# Minibinder design against an Alicyclobacillus TrkA family protein

The target is a TrkA family protein from Alicyclobacillus, or possibly one domain of it.

Target sequence: MVQNMLVATCSEEDRLLIDRALGAGIDVRVLTCFDDVHHKVRAWYPNRTIGVPAHKATVKAAVQSAKLDIAIVREMHDVIRSALLIQTLREAGVPQIIVMCKDESRAQMYRRCGANNVVVVDPHEEAWDRIMPYLHLHVSA

Starting binder sequence: DRRRRKRRRRRRGRIRSIFRRVFKKIIEKGKDPETVKEVVKEDLSKRGIGSKDVEKLADAIIDVVRFSEDEGEDEIIKIIEDLLEVIIEELDFD

Modelled complex:
């Protein structure tokens, strides 16, 4: 079972994903490094927000110290920043990186950057059903 | 069609070559983001890239440089090479 999860570049719709993961007993952290949502995310999750400057070494160190089992990355409007973040998570040794994107057009590219899986999630729909299979929540006996 | 794919491939090849040359020059001049942006825009303009595409390429390069400011020159070049296809796709030079 996944124990430590990162959600990067959180939108308001991702709150349901985060809340369901927390309810399932997963320790969820939310990374904000490209800044325009940090205060909002911190208000939602005051003790779970990792707010760091958008520098590779800083993001990598913060991610490594969290000892993550999985990272969920919502594709940002700026595809370059999304790609840099995915690459950094891969280099930090995160075992599984799932990218949520609005359509399949960039899926292959995100895999080349280091994503293990790319799922299409409409930004106005909750992502839980698309992410849950990767969390291995059904612990036997 | 076949003709469109050939034009796209040639354009991507030209842009890739220009990007590598410009980036090597930038790394040699230092890492001040403002200086980097101006050098990039000047060099790309000299190579005949349209002003809109110049701005997009410069912004992509600046994003990489700022994100990687704590990395060595060889690492920054590697990051750019790994993301070259992302950068070209984002600019939509078709």
């Amino acid at each position: 079972m996944v124990q430590n999860m990162l959600v990067a570049t959180c939108s308001e719709e991702d709150r349901l994903l985060i809340d369901r993961a927390l309810g399932a007993g997963i320790d969820v952290r939310v990374l904000t490094c490209f800044d325009d949502v940090h205060h909002k995310v911190r208000a939602w999750y005051p003790n779970r927000t990792i707010g760091v400057p958008a520098h590779k070494a800083t993001v990598k160190a913060a991610v490594q110290s969290a000892k993550l089992d999985i990272a969920i990355v919502r594709e940002m409007h700026d595809v370059i920043r999304s790609a840099l973040l995915i690459q950094t998570l891969r280099e930090a040794g995160v075992p599984q990186i799932i990218v949520m994107c609005k359509d399949e057009s960039r899926a292959q590219m995100y895999r080349r950057c280091g994503a293990n899986n790319v799922v299409v999630v409409d930004p106005h729909e909750e992502a839980w059903d698309r992410i849950m299979p990767y969390l291995h929540l059904h612990v036997s006996a | 069609d076949r003709r469109r794919r050939k034009r796209r491939r040639r354009r991507r090849g030209r842009i890739r070559s220009i990007f590598r040359r410009v980036f090597k020059k930038i790394i040699e001049k230092g890492k001040d983001p403002e200086t980097v942006k101006e050098v990039v825009k000047e060099d790309l303009s000299k190579r005949g890239i349209g002003s809109k595409d110049v701005e997009k390429l410069a912004d992509a390069i600046i994003d990489v440089v700022r994100f990687s400011e704590d990395e060595g020159e060889d690492e920054i070049i590697k990051i750019i090479e790994d993301l070259l296809e992302v950068i070209i796709e984002e600019l939509d030079f078709d």

No binding was measured, and every structure and outcome here is a computed prediction.

## 1. Asp63 to Tyr, Leu83 to Ser

The likely effect of editing binder Asp63 to Tyr and Leu83 to Ser is that predicted binding gets weaker, so the starting design remains the current lead. In helix 3, Tyr63 trades a salt bridge with target Arg81 for a hydrogen bond and packing, and also meets target Phe34. In helix 4, small, polar Ser83 gives up leucine's contacts with target Ala83 and Leu84, only grazing Ile80. Binder Glu90 also loses its salt bridge to target Arg106. Lost hydrophobic cover and charge pairing could both contribute.

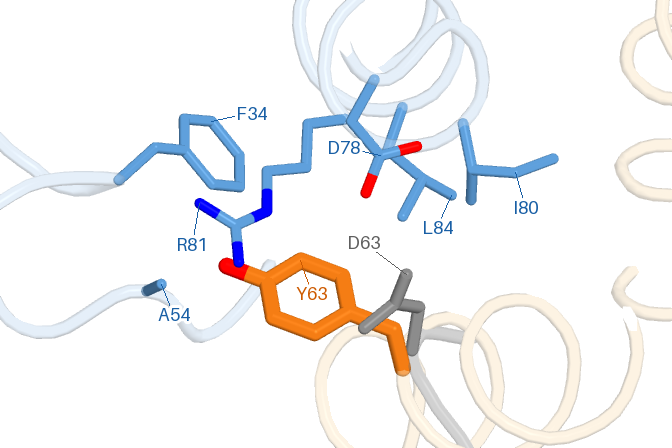
Asp63 to Tyr near target Phe34, Asp78 and Arg81, with the old side chain gray, the new one orange and target residues blue. Throughout, dashed lines are the polar contacts of just the one model drawn; only those that persist from model to model count as bonds in the text.

## 2. Phe67 to Arg, Glu90 to Ala

The modeled complex suggests that Phe67 to Arg with Glu90 to Ala greatly loosens binding. No reliable pose emerges, and the edits are dropped. Phe67, in helix 3, sits in a pocket formed by target Phe34, Ala54, His55, Lys56, Leu84 and Thr88, where a charge is probably hard to bury. Ala90, in helix 4, cannot replace glutamate's pairing with target Arg106.

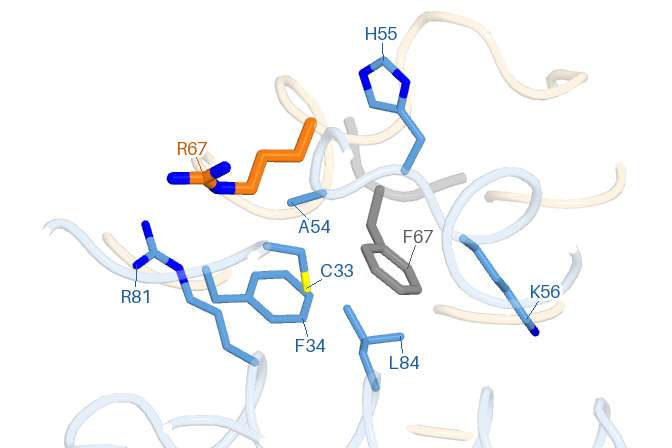
Phe67 to Arg beside target Phe34, His55, Lys56 and Leu84.

## 3. Phe67 to Val, Glu71 to Tyr

The mutant with Phe67 to Val and Glu71 to Tyr is predicted to bind much worse than the current lead. It cannot be placed with confidence and is set aside. Valine is hydrophobic but probably too short to fill the pocket. Glu71, in a binder loop, only brushes target Lys56 and Ala57, though its replacement may also matter.

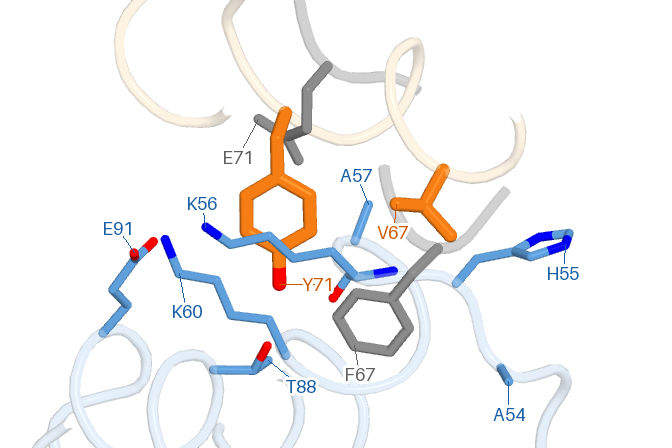
Phe67 to Val and Glu71 to Tyr, overlaid on the earlier design's pose near target His55, Lys56 and Ala57.

## 4. Gly13 to Lys, Ile87 to Val

The Gly13 to Lys, Ile87 to Val mutant is expected to bind about as well as the current lead, which is kept. Position 13, in helix 1, has no lasting target contact with either residue. In helix 4, Ile87 rests against target Ile80, while the shorter valine hardly reaches it. This contact seems to tolerate a little trimming.

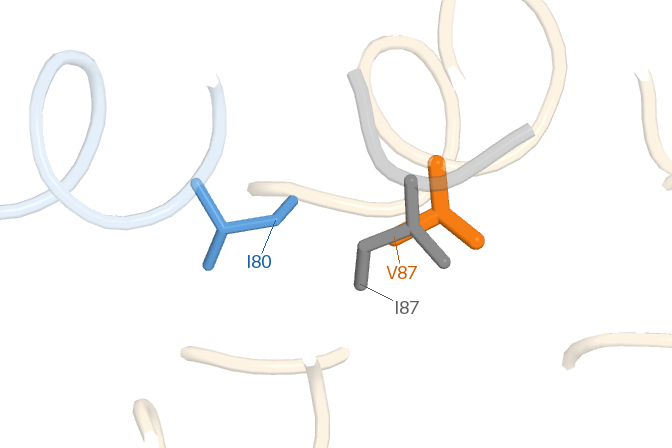
Ile87 to Val next to target Ile80.

## 5. Phe67 to Leu, Leu83 to Gln

With Phe67 to Leu and Leu83 to Gln, the binder is predicted to be far looser than the current lead. Its placement is uncertain, and neither edit is kept. Leucine lacks the broad ring that spans the pocket, and Gln83 puts a polar amide where leucine met target Ala83 and Leu84. Either could be responsible.

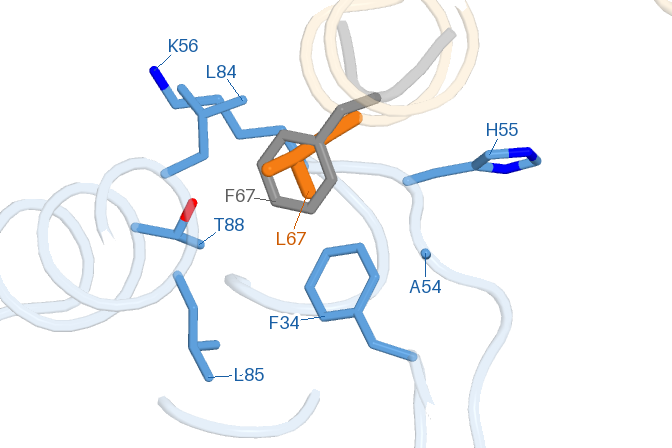
Phe67 to Leu among target Phe34, Lys56, Leu84 and Thr88.

## 6. Glu71 to Trp, Asp82 to Thr

After Glu71 to Trp and Asp82 to Thr, predicted binding deteriorates sharply. There is no dependable pose, and the current lead stands. Glu71 only skims target Lys56 and Ala57, and Asp82, in helix 4, only skims target Gln87. Such light contacts do not explain so large a loss.

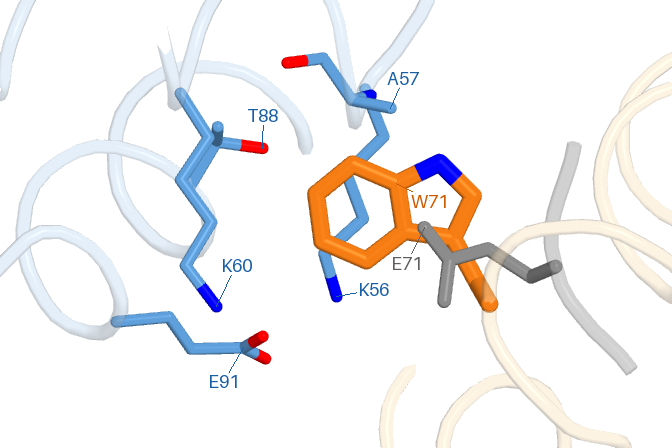
Glu71 to Trp, overlaid on the earlier design's pose near target Lys56, Ala57 and Lys60.

## 7. Phe67 to Gln, Ile79 to Leu

The predicted effect of Phe67 to Gln with Ile79 to Leu is much weaker binding. The binder finds no convincing position, and the pair is discarded. Ile79, in helix 4, lies against target Lys56, and leucine is a conservative substitute. Swapping the pocket's aromatic ring for a polar amide is the likelier cause, although neither edit is tested alone.

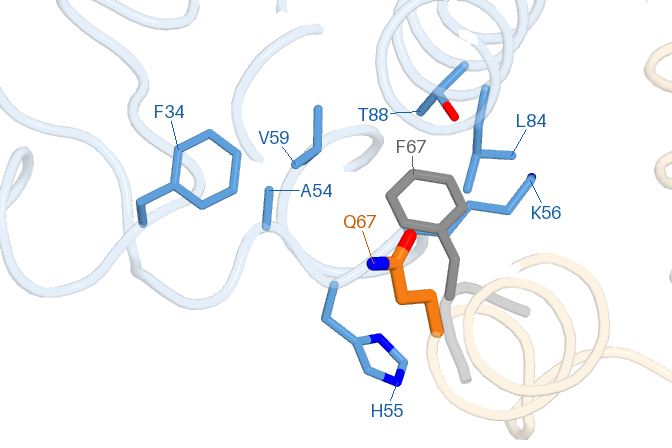
Phe67 to Gln near target Phe34, His55, Lys56 and Leu84.

## 8. Phe67 to Trp, Glu85 to Asp

The modeled complex suggests that Phe67 to Trp with Glu85 to Asp tightens binding, and this mutant becomes the current lead. Trp67 keeps phenylalanine's contacts, including the backbone hydrogen bond to target Lys56. It also reaches target Val59 and Leu85 and hydrogen-bonds to Thr88. Position 85, in helix 4, just grazes target Arg112 before and after. A fuller pocket plausibly explains the gain, even though binder Arg66 now lies near the like-charged target Arg81.

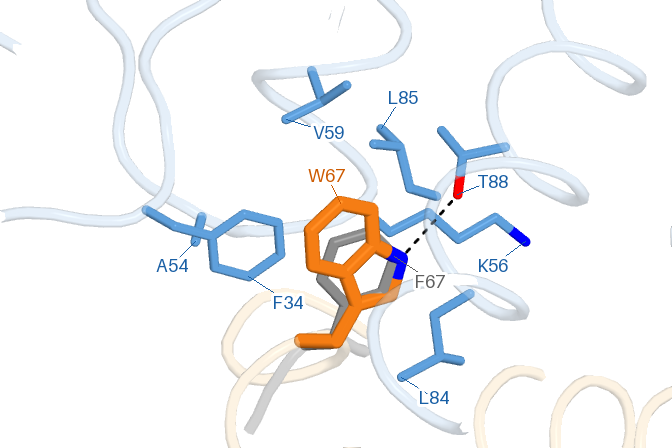
Phe67 to Trp among target Phe34, Val59, Leu85 and Thr88.

## 9. Val64 to Asn, Glu71 to Ile

The mutant with Val64 to Asn and Glu71 to Ile is predicted to bind much worse than the current lead. It yields no trustworthy pose and is dropped. Val64, in helix 3, covers target Leu84, a nonpolar surface that should suit asparagine poorly. Ile71 also removes an acid that now rests against target Lys56.

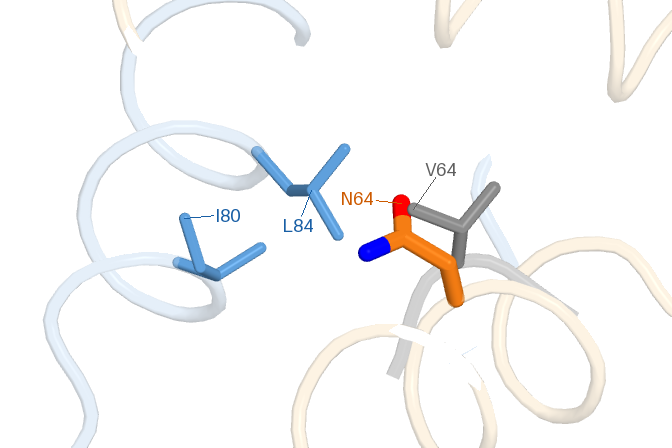
Val64 to Asn beside target Ile80 and Leu84.

## 10. Glu75 to Lys, Asp85 to Glu

The Glu75 to Lys, Asp85 to Glu mutant is predicted to bind less tightly than the current lead, so it is not kept. Glu75, in helix 4, forms a salt bridge with target Lys56, though it also lies near target Glu91. Lys75 replaces that bridge with like charges side by side, the probable cause of the loss. Restoring Glu85 leaves the faint contact with target Arg112 unchanged.

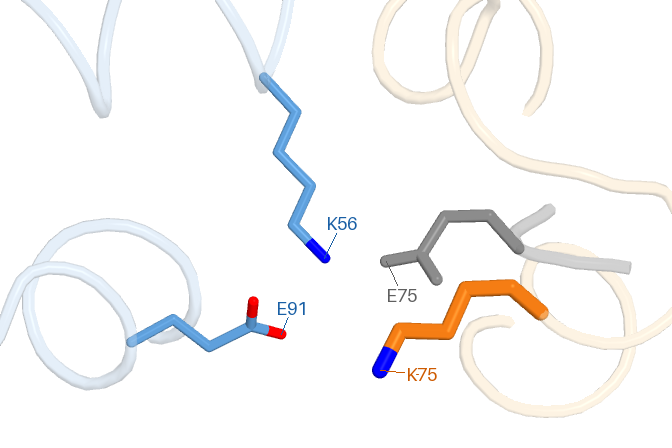
Glu75 to Lys near target Lys56 and Glu91.

## 11. Asp70 to Thr, Glu71 to Tyr

With Asp70 to Thr and Glu71 to Tyr, the binder is expected to be looser than the current lead, which stays in place. In this loop, Asp70 brushes target His55 and Glu71 leans on target Lys56. Neither replacement keeps a stable contact. Removing acids near that lysine may cost electrostatic attraction.

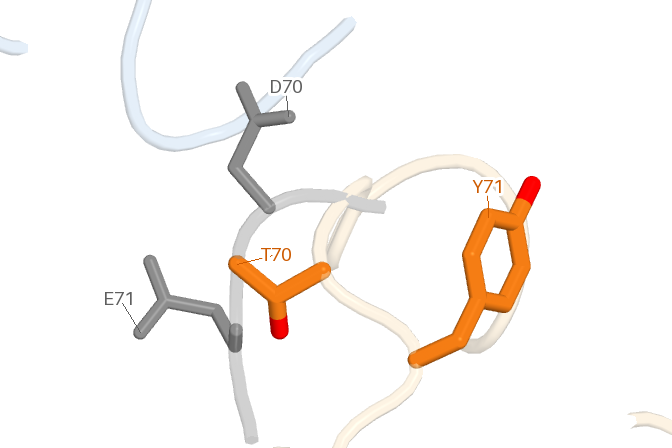
Asp70 to Thr and Glu71 to Tyr, with the old binder overlaid on the new pose and no target residue close enough to draw.

## 12. Arg8 to Asn, Glu90 to Gln

After Arg8 to Asn and Glu90 to Gln, predicted binding improves greatly, and this mutant becomes the current lead. Position 8, in helix 1, has no persistent target contact either way. Gln90 gives up the salt bridge to target Arg106 but keeps Val79 and adds Ile80. Binder Phe93, in the terminal loop, now settles against target Val79, Arg106 and Met109. A neutral amide may suit this hydrophobic patch better and let the ring move in, though an indirect effect of Asn8 cannot be excluded.

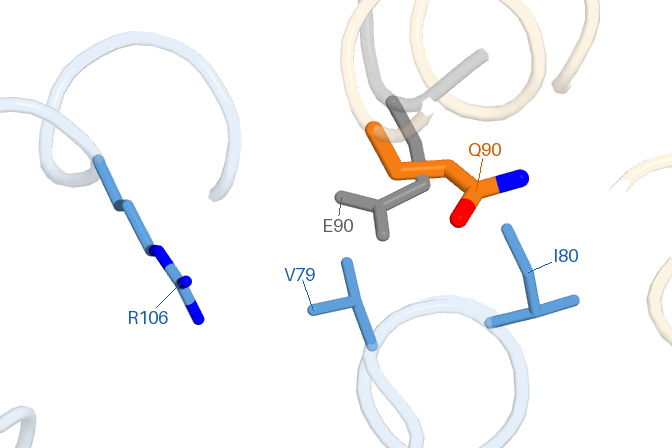
Glu90 to Gln beside target Val79, Ile80 and Arg106.

## 13. Asp63 to Phe, Val64 to Ser

The predicted effect of Asp63 to Phe with Val64 to Ser is much weaker binding, and the current lead is retained. Phe63 contacts target Phe34, Ala54, Arg81 and Leu84 but cannot form aspartate's salt bridge with Arg81. Ser64 scarcely reaches target Leu84, which valine covered. The binder shifts, and although its Glu71 gains a salt bridge to target Lys56, its Leu83, Glu89 and Gln90 separate from target Leu84, Arg112 and Ile80, respectively. The new contacts apparently fail to compensate.

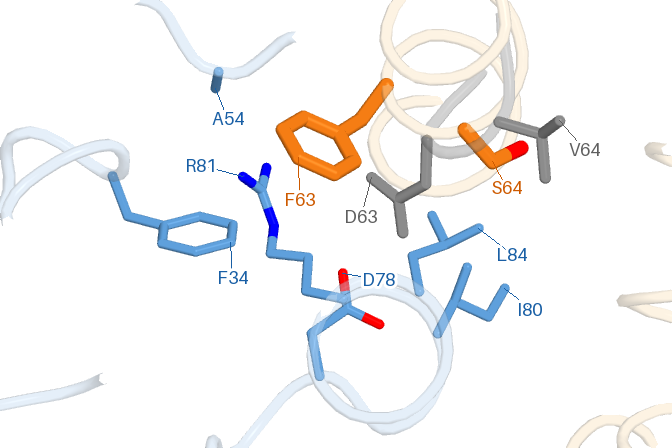
Asp63 to Phe and Val64 to Ser near target Phe34, Ile80, Arg81 and Leu84.

## 14. Asp63 to Phe, Gln90 to Asn

The modeled complex suggests that Asp63 to Phe with Gln90 to Asn greatly loosens binding, so neither edit carries forward. Phe63 lies against target Arg81, without the salt bridge or the Ile80 contact. Asn90 keeps the amide but is a carbon shorter and hardly reaches target Val79 and Ile80. Both charge pairing at 63 and reach at 90 may matter.

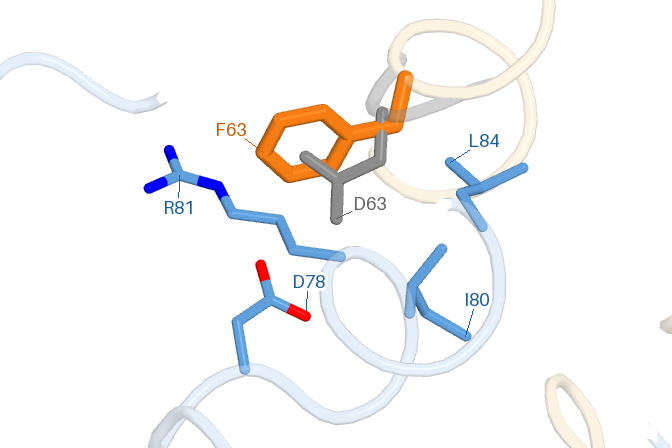
Asp63 to Phe near target Asp78, Ile80 and Arg81.

## 15. Ile79 to Met, Phe93 to Leu

The mutant with Ile79 to Met and Phe93 to Leu is predicted to bind much worse than the current lead and is set aside. Met79 rests on target Lys56, which isoleucine only grazes in the lead. Leu93, however, holds none of the ring's contacts with target Val79, Arg106 and Met109, and binder Asp63 and Gln90 come off target Ile80. Losing the aromatic contact is the more plausible cause.

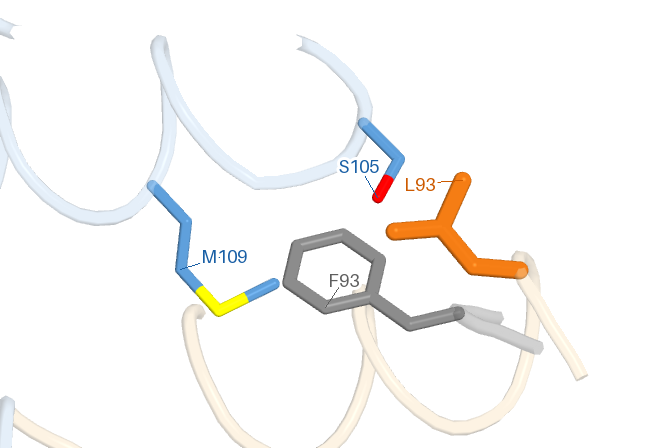
Phe93 to Leu near target Ser105 and Met109, with the old binder overlaid on the new pose.

## 16. Leu83 to Phe, Phe93 to Tyr

The Leu83 to Phe, Phe93 to Tyr mutant is expected to bind far less tightly than the current lead, which is kept. Phe83 retains target Leu84 and adds Ala83, Gln87 and Cys113. Yet Tyr93 leaves target Val79 and Met109, only brushing Arg106, and binder Asp63 and Gln90 again lose target Ile80. The hydroxyl may fit poorly, or the bulkier Phe83 may displace helix 4.

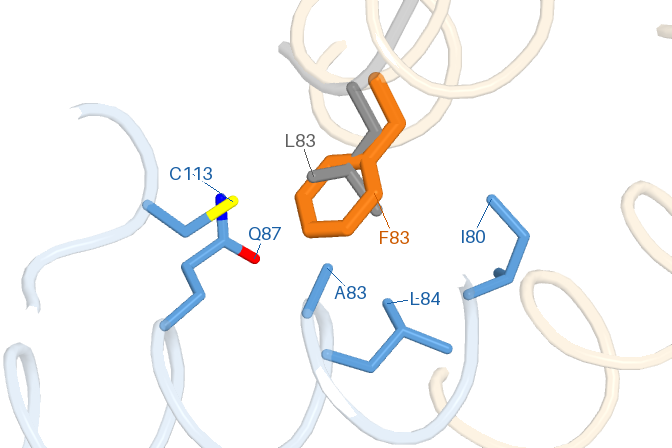
Leu83 to Phe among target Ala83, Leu84, Gln87 and Cys113.

## 17. Trp67 to Asp, Glu89 to Trp

With Trp67 to Asp and Glu89 to Trp, the binder is predicted to be far looser than the current lead. No credible pose remains, and the edits are dropped. Small, charged aspartate would leave the largely nonpolar pocket unfilled, and Trp89, in helix 4, removes the partner of target Arg112 in a salt bridge.

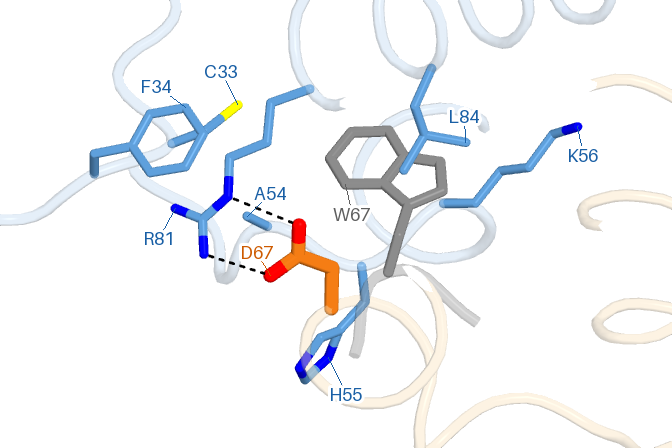
Trp67 to Asp near target Cys33, Phe34, Lys56 and Leu84.

## Final design and what the target favors

The best design is mutant 12, which carries Arg8 to Asn, Phe67 to Trp, Glu85 to Asp and Glu90 to Gln. It is predicted to bind far better than the starting design, with a confidently modeled interface.

Final sequence: DRRRRKRNRRRRGRIRSIFRRVFKKIIEKGKDPETVKEVVKEDLSKRGIGSKDVEKLADAIIDVVRWSEDEGEDEIIKIIEDLLDVIIEQLDFD

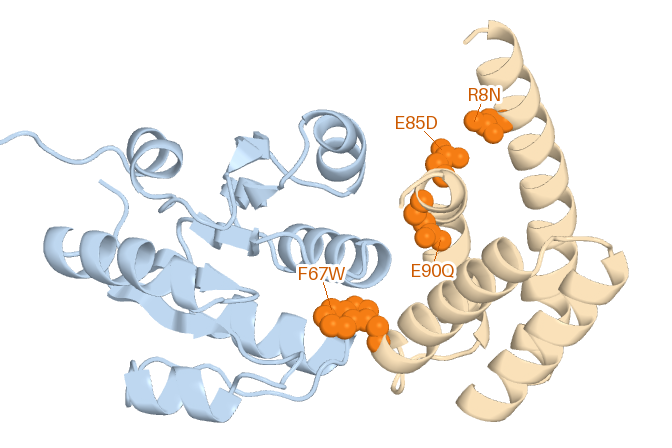
The final complex, with the target pale blue, the binder pale orange and the side chains that differ from the start as orange spheres.

Because the edits come in pairs, preferences at single positions are inferred. The predictions favor a large aromatic at binder position 67, ideally tryptophan, filling the pocket between target Phe34, Lys56 and Leu84 and hydrogen-bonding to Thr88. They also favor neutral Gln90 against target Val79 and Ile80, with Phe93 against Val79, Arg106 and Met109.

Between these sites, binder Ala60, Val64, Leu83, Val86 and Ile87 provide aliphatic cover for target Ile80, Leu84 and Met109. Around the edge, the predictions favor acids: binder Asp63, Glu75 and Glu89 pair with target Arg81, Lys56 and Arg112, respectively, while binder Glu69 hydrogen-bonds to target His55.

The substitutions to avoid, judging by the mutants predicted to bind worse, are nonaromatic residues at binder position 67, polar ones at 64 or 83, aromatics at 63, bulky hydrophobic ones at 71, lysine at 75, a shorter amide at 90, and leucine or tyrosine at 93.